The target is the bifunctional transcriptional activator/DNA repair enzyme AdaA from an unclassified Halobacillus, possibly just one domain of it: MDAAVKWEAVTACNKEYDGLFFYAVKTTGIFCRPSCPSKPPKRSNVLFFTNPVDAEADGFRPCKRCRPDQQEDYQLSAGLVEETKQFLQENYHKQLSIHEIASHVSVSPFHFGRVFKAHTSETPHAFVERLRIEQAIHLIRHTDLTNTEICYEAGFQNPASFYKAFKRHTSQTPKQFRKEHADVLR

The starting binder is a 67-residue minibinder: QRLNFEEARRALRERFAFYPELVPAFERALRRRLAEAGGSLTLEEAARFFNEEIRRFLRERAAREQQ

Here is the predicted structure of the unmutated complex.
């Protein structure tokens, strides 16, 4: 998320950005959530942080009005993302919808998608696809499983989807990759 | 070039990166296979054994998940 988007959220007091970043004010020495009810600062006095720990390490203290160090939504967002990554790492081989993933962590699909991307830089679907391809690469390197067996073991619904995703991530077909990268002992 | 248990386990270690839950059962099966082979296997025999065992594990897991 670039600084222009963060600044716009601050000037609009946009609560949807709470927990996604913090702004610190050099002249007062405090840091705040985007929706802080205090008078907006001058842009030239503002620094951005992704978490309260980094702001405190740089000498800023939490605003007493918006309590950014006590905001449950940031801690829930970070914990939610970590729980989601663990869930996906254990379940990527299954068919998963955004609704099922969001339900696992008890949030709306819309909020979940934004929070996950803000913390990881990729959508939940892109994260799952990458995990599936990483497993496929491992199986190509270390087993004699066929491309069809690998496709379904990794959680793809059909070979066409597997081949497209594999080429997107590796720039090669599974056949080309196997020829160049398979372990001598498969 | 024949491998004992520790050498075979070491040679196959990376194959379990996505299947750590397989390791205990595989090591038990590998010990039995080595005993049948007089205490050692070639690298090719160990790799073939691994591929047989991983396919069996994956089929068994799929059957359990359907129940």
């Amino acid at each position: 998320m670039d600084a222009a988007v963060k600044w716009e959220a601050v000037t609009a007091c946009n609560k949807e950005y709470d927990g996604l970043f913090f702004y610190a004010v050099k002249t007062t020495g405090i840091f705040c959530r985007p929706s802080c009810p205090s008078k907006p600062p001058k842009r030239s006095n503002v620094l951005f942080f992704t978490n309260p720990v980094d702001a405190e390490a740089d000498g800023f203290r939490p605003c007493k009005r918006c309590r950014p160090d006590q905001q449950e939504d940031y801690q829930l967002s970070a914990g939610l993302v970590e729980e989601t990554k663990q869930f996906l790492q254990e379940n990527y081989h299954k068919q998963l919808s955004i609704h099922e993933i969001a339900s696992h962590v008890s949030v709306s699909p819309f909020h979940f998608g934004r929070v996950f991307k803000a913390h990881t830089s990729e959508t939940p679907h892109a994260f799952v696809e990458r995990l599936r391809i990483e497993q496929a690469i491992h199986l190509i390197r270390h087993t004699d499983l066929t491309n069809t067996e690998i496709c379904y073991e990794a959680g793809f619904q059909n070979p066409a989807s597997f081949y497209k995703a594999f080429k997107r991530h590796t720039s090669q077909t599974p056949k080309q990759f196997r020829k160049e990268h398979a372990d001598v002992l498969r | 070039q024949r491998l004992n248990f520790e050498e075979a386990r070491r040679a196959l270690r990376e194959r379990f990166a996505f299947y750590p839950e397989l390791v205990p059962a595989f090591e038990r099966a590998l010990r039995r296979r080595l005993a049948e082979a007089g205490g050692s296997l070639t690298l090719e025999e160990a790799a073939r054994f691994f591929n047989e065992e991983i396919r069996r594990f994956l089929r068994e897991r799929a059957a359990r998940e359907q129940q």

The site combines a helical surface of the target, bearing E134, Q135, H138, L139, H142, E149 and E153, with the loop from T143 to T146 and the chain's tail. Every structure and binding effect described here is computed, not measured.

At the start, R15 in the binder's first helix hydrogen-bonds to target H138 and H142. In the following loop, binder F18 rests on target E134, Q135 and H138, while binder Y19 touches target L139 and hydrogen-bonds to Q135 and E153. The binder's third helix sets N51 against target T143 and D144, and its R55 and R61 form salt bridges with the acidic D144, E149 and E153. Edits are always to the binder, and each design is compared with the reference, the best design up to that point.

After F18L and Y19Q together, does predicted binding go down? Yes, it falls steeply, and the design cannot be placed reliably on the target. The edits remove the ring lying against target H138 and the tyrosine linking Q135 with E153. Either loss could be responsible, and neither edit is kept.

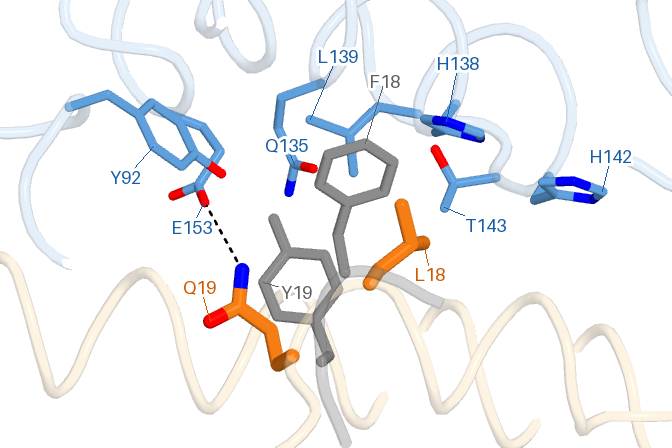
F18L and Y19Q near target Q135, H138, L139 and E153, with old side chains gray, new ones orange and target residues blue. These views use one predicted model apiece and draw its polar contacts as dashes; a bond that most other predictions lack is treated as absent in the text.

Does A46E sacrifice binding strength? Yes, the design is predicted to be weaker and is set aside. Neither alanine nor glutamate at this third-helix position touches the target consistently. Elsewhere, binder F50 settles against target T143 and binder R15 loses its hydrogen bond to the H142 backbone, so the effect may be indirect.

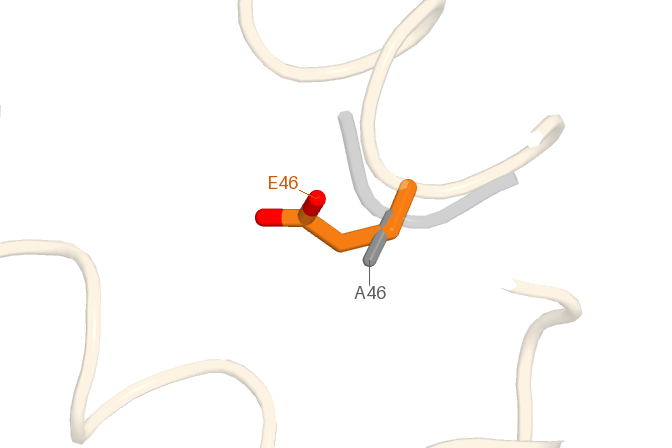
A46E, with no target residue near enough to draw.

What is the expected effect of V23I on binding? Essentially none is expected. This second-helix position makes no lasting target contact with either side chain, which may be why an extra methyl group matters so little. The starting binder remains the reference.

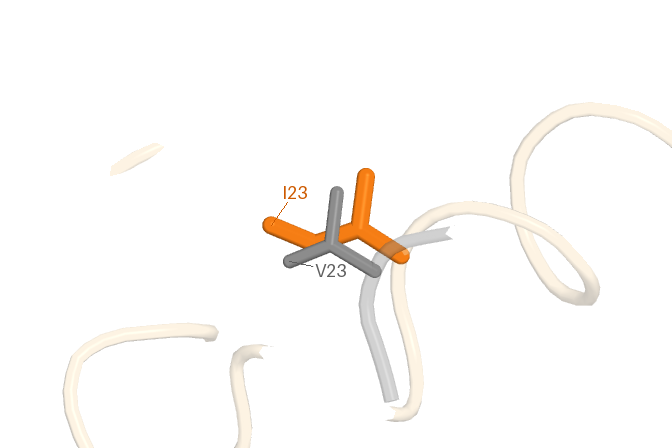
V23I, with no target residue within drawing range.

With F18Y and A46E combined, does predicted binding drop? No, it rises, and this design becomes the reference, carrying both edits. Y18 still lies on target Q135 and H138, though no longer on E134, and E46 stays off the target. Binder E14 takes over from R15 against target H142, and binder F50 meets T143. Since A46E alone is unfavorable, the gain points to F18Y. A hydroxyl may suit these polar surroundings, although no new hydrogen bond appears to confirm that.

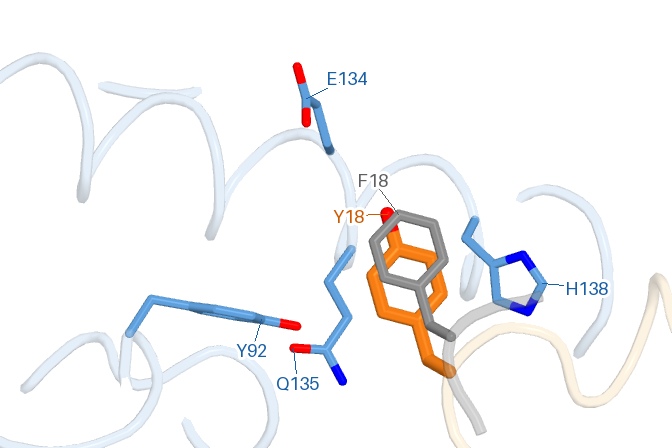
F18Y beside target Y92, E134, Q135 and H138.

Does E14L cost binding strength? Yes, the predicted loss is large, and no dependable binding arrangement emerges. In the reference, this first-helix glutamate lies against target H142. Leucine offers the histidine neither charge nor a polar group, which may explain the loss.

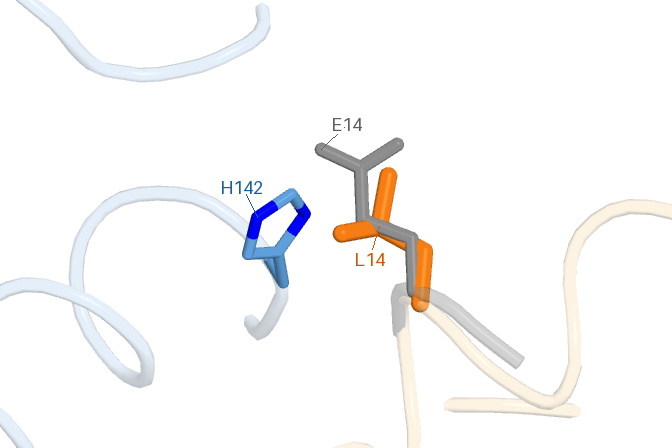
E14L next to target H142.

How is E14R expected to affect binding? It is expected to weaken it greatly. Arginine touches target H142 just as glutamate does, so contact alone is not the explanation. Taken with the leucine result, this suggests that the negative charge matters, either near the histidine or within the binder's own helix. E14 stays.

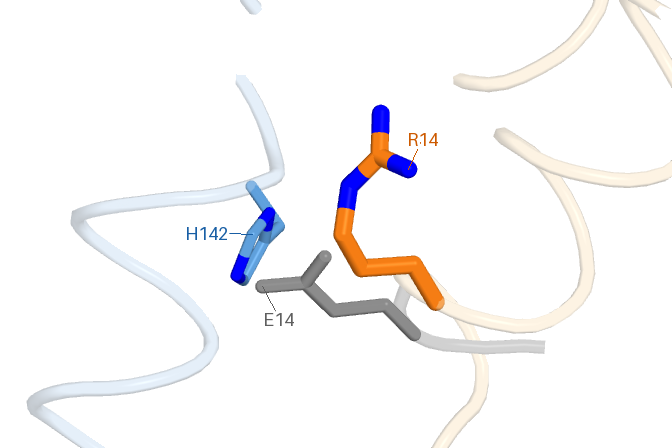
E14R alongside target H142.

Once F5L and Y18F are made together, does modelled binding decline? Yes, sharply, with no convincing placement on the target. F5, in the first helix, has no regular target contact, though it may support the binder's fold. Y18F strips the hydroxyl from the ring on target Q135 and H138. Their separate effects cannot be told apart here.

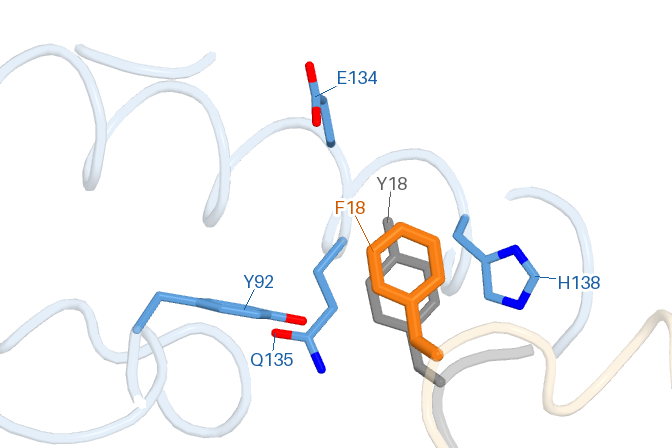
Y18F among target Y92, E134, Q135 and H138.

Does Y18R give up binding strength? Yes, a great deal in the prediction, and the binder's position becomes uncertain. Arginine might seem a good partner for nearby target E134, but it replaces a rigid ring on Q135 and H138 with a flexible, charged chain. The patch appears to prefer the ring.

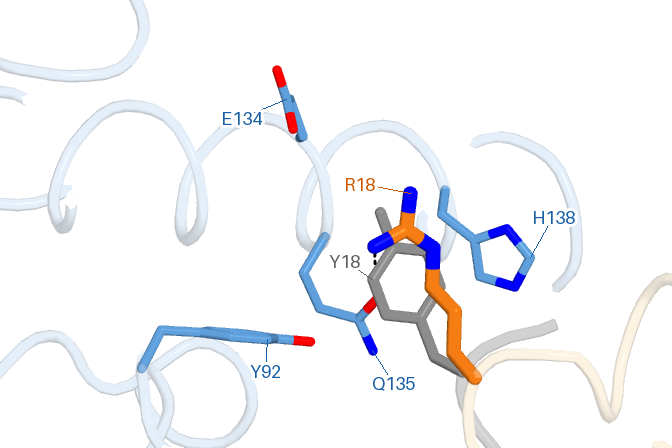
Y18R with target Y92, E134, Q135 and H138.

What should N51H do to binding? It is expected to reduce it severely, and the model finds no trustworthy complex. N51 fits against target T143 and D144 and hydrogen-bonds to the D144 backbone. Histidine can also donate a hydrogen bond, but its bulkier ring probably cannot do so in the same geometry.

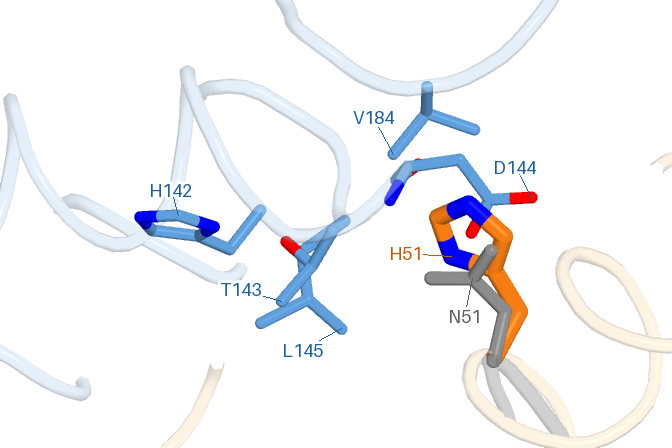
N51H, overlaid on the reference's pose, near target H142, T143, D144 and L145.

After A17P, does predicted binding fall? Yes, it falls a long way, leaving no well-defined docking. A17 only grazes target H138, but it sits in the loop directly before binder Y18 and Y19. Proline restricts the backbone and lacks an amide hydrogen, so it may distort the way those tyrosines are presented.

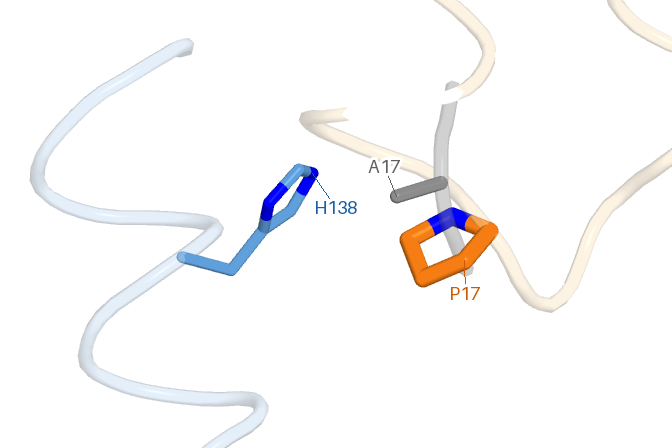
A17P, overlaid on the reference's pose, near target H138.

Does F50Y sacrifice any strength? No, predicted strength is roughly preserved. Both rings at this third-helix position lie against target T143, and the added hydroxyl finds no new target partner. With no clear gain, the reference keeps F50.

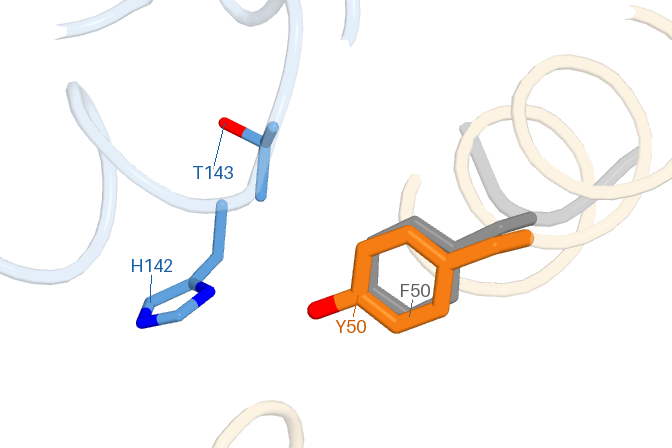
F50Y beside target H142 and T143.

What effect is L43Y expected to have? It is expected to diminish binding. L43, in the third helix, has no persistent target contact in the reference, and tyrosine merely brushes L185 in the target's tail. The contacts do not explain the decline, though the larger ring may sit less well within the binder.

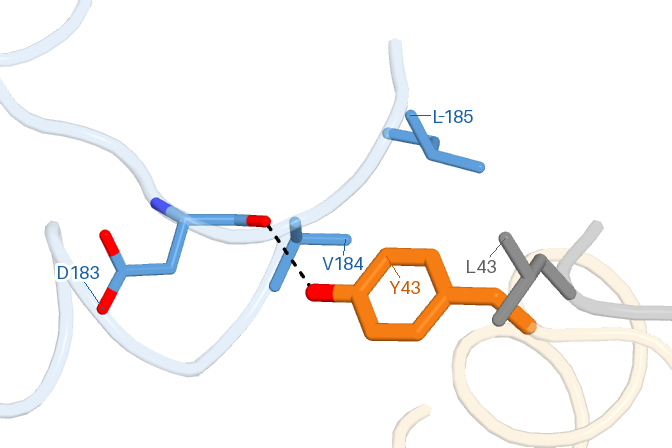
L43Y near target D183, V184 and L185.

With both L43Q and N51Q, does computed binding go down? Yes, markedly, and the complex cannot be modelled with confidence. L43Q makes a hydrophobic position polar. N51Q keeps the amide but lengthens its reach, possibly overshooting the backbone of target D144. Either edit could account for the result.

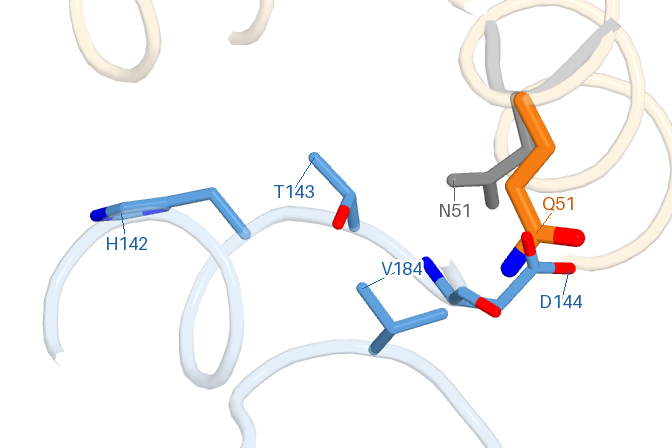
N51Q, overlaid on the reference's pose, near target H142, T143 and D144.

Does F16L sacrifice binding strength? No, predicted strength improves, and this design is the new reference. Neither residue at this first-helix position holds a contact with the target, but other contacts shift. Binder R15 regains its packing and hydrogen bond with target H142, and binder L58 meets L145. Meanwhile binder Y19, F50 and R55 lose their packing on target L139, T143 and D144, respectively. The smaller side chain may let the binder settle differently on the site.

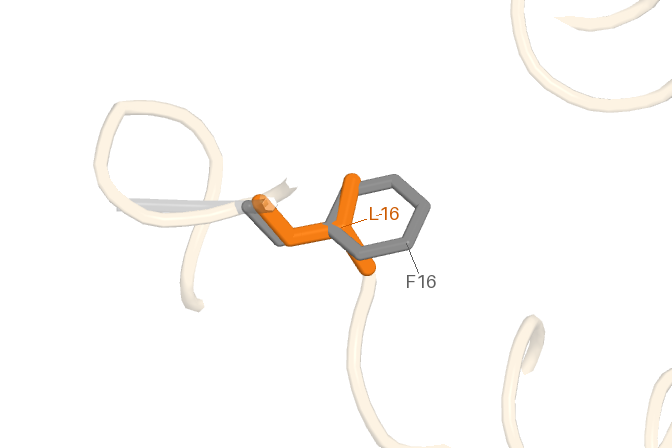
F16L, with no target residue close enough to show.

What is expected of Y18A together with N51R? Binding is expected to weaken drastically, with no credible bound arrangement. Alanine leaves target Q135 and H138 without their covering ring. Arginine could complement the charge of target D144, but it is far longer than the asparagine that fits there. With both positions changed, the cost cannot be assigned to either.

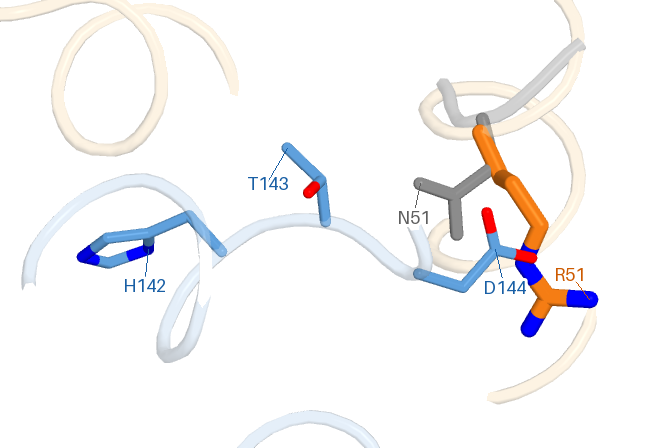
N51R, overlaid on the reference's pose, beside target H142, T143 and D144.

After Y19F and A47Y, does predicted binding decrease? Yes, by a wide margin. In the third helix, A47 scarcely reaches target L185, whereas Y47 lies against T143, L185 and R186 and hydrogen-bonds to the backbone of T143 and D144. F19 touches target L139 but, lacking a hydroxyl, loses the hydrogen bonds to Q135 and E153. That loss may outweigh the new contacts, or Y47 may itself be a poor fit. Neither edit is kept.

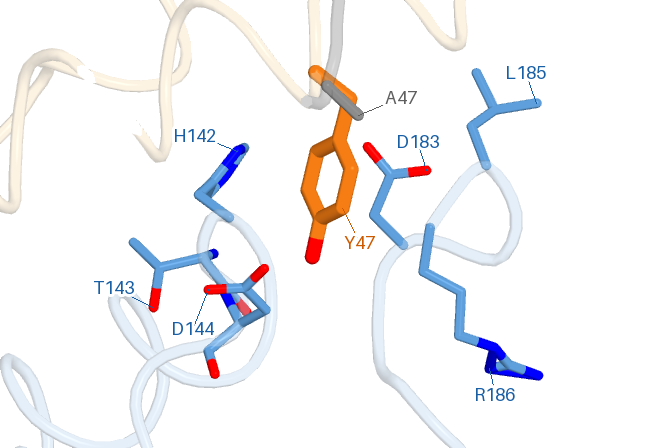
A47Y near target T143, D144, L185 and R186.

Does Y18L cost strength? Yes, the predicted cost is heavy. Leucine still touches target Q135 and H138, and binder Y19 and L58 even add packing on target L139 and E153, respectively. The contacts alone do not account for this, but a branched aliphatic chain plausibly cannot replace a flat, hydroxyl-bearing ring on this polar patch.

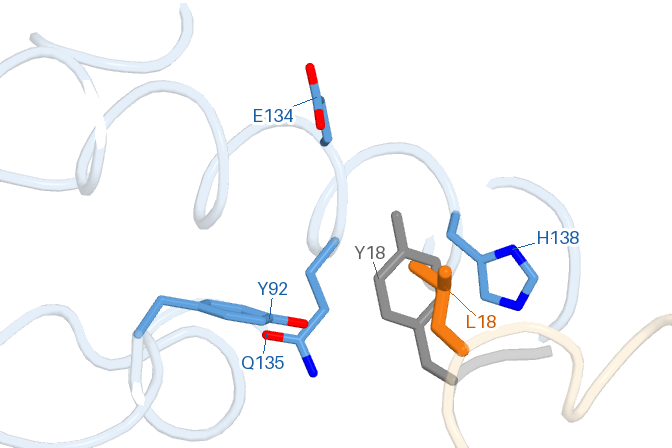
Y18L against target Y92, E134, Q135 and H138.

What is the expected effect of I54F? It is expected to enhance binding, and the design becomes the reference. I54, in the third helix, makes no sustained contact, while phenylalanine reaches target L139, T143 and L145. The two leucines and the threonine's methyl group offer a largely nonpolar surface, which the longer aromatic side chain seems well suited to cover.

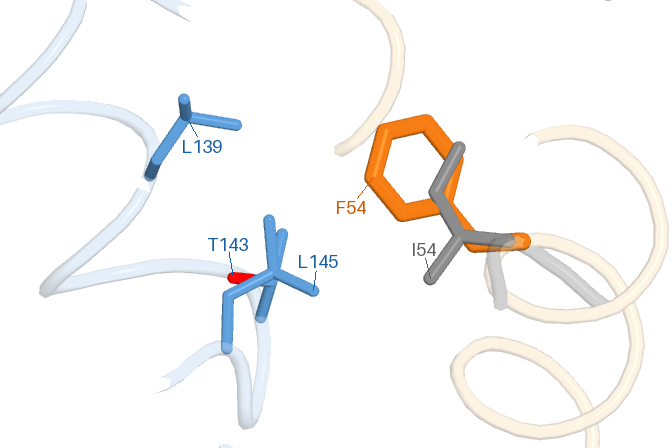
I54F with target L139, T143 and L145.

The best design overall carries F16L, F18Y, A46E and I54F. It is predicted to bind far better than the starting binder, and its interface is modelled with confidence.

Its sequence is: QRLNFEEARRALRERLAYYPELVPAFERALRRRLAEAGGSLTLEEEARFFNEEFRRFLRERAAREQQ

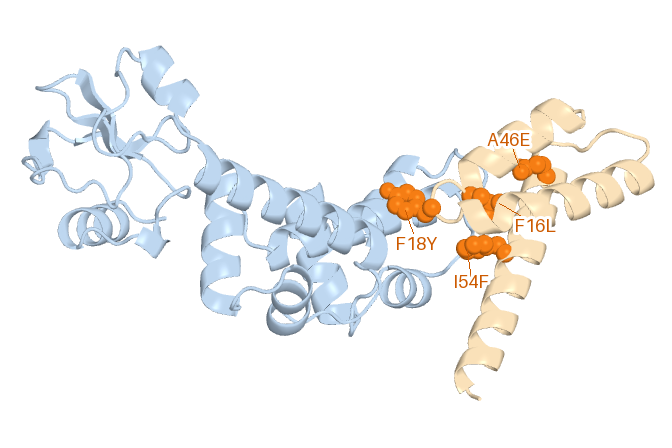
The whole final complex, with the target pale blue, the binder pale orange and the side chains that differ from the start as orange spheres.

For this target, the predictions favor a largely polar interface with a well-covered hydrophobic patch. On the binder's first helix and loop, they favor glutamate at 14 beside target H142, the smaller leucine at 16, and tyrosine at 18 over target Q135 and H138. Tyrosine at 19 links target Q135 and E153, though it is never edited alone. On the third helix, they favor a compact asparagine at 51 for the target's D144 backbone and phenylalanine at 54 over L139, T143 and L145. Binder R15 hydrogen-bonds to target H138 and H142, and binder R55 and R61 pair with D144, E149 and E153, but these arginines are untested.

Binder positions 23 and 50 tolerate the conservative edits tried, and E46 is carried along without evidence that it helps. The predictions argue against leucine or arginine at 14 and 18, proline at 17, tyrosine at 43 and larger residues at 51, and they give no reason to assume that added contacts alone make a better binder.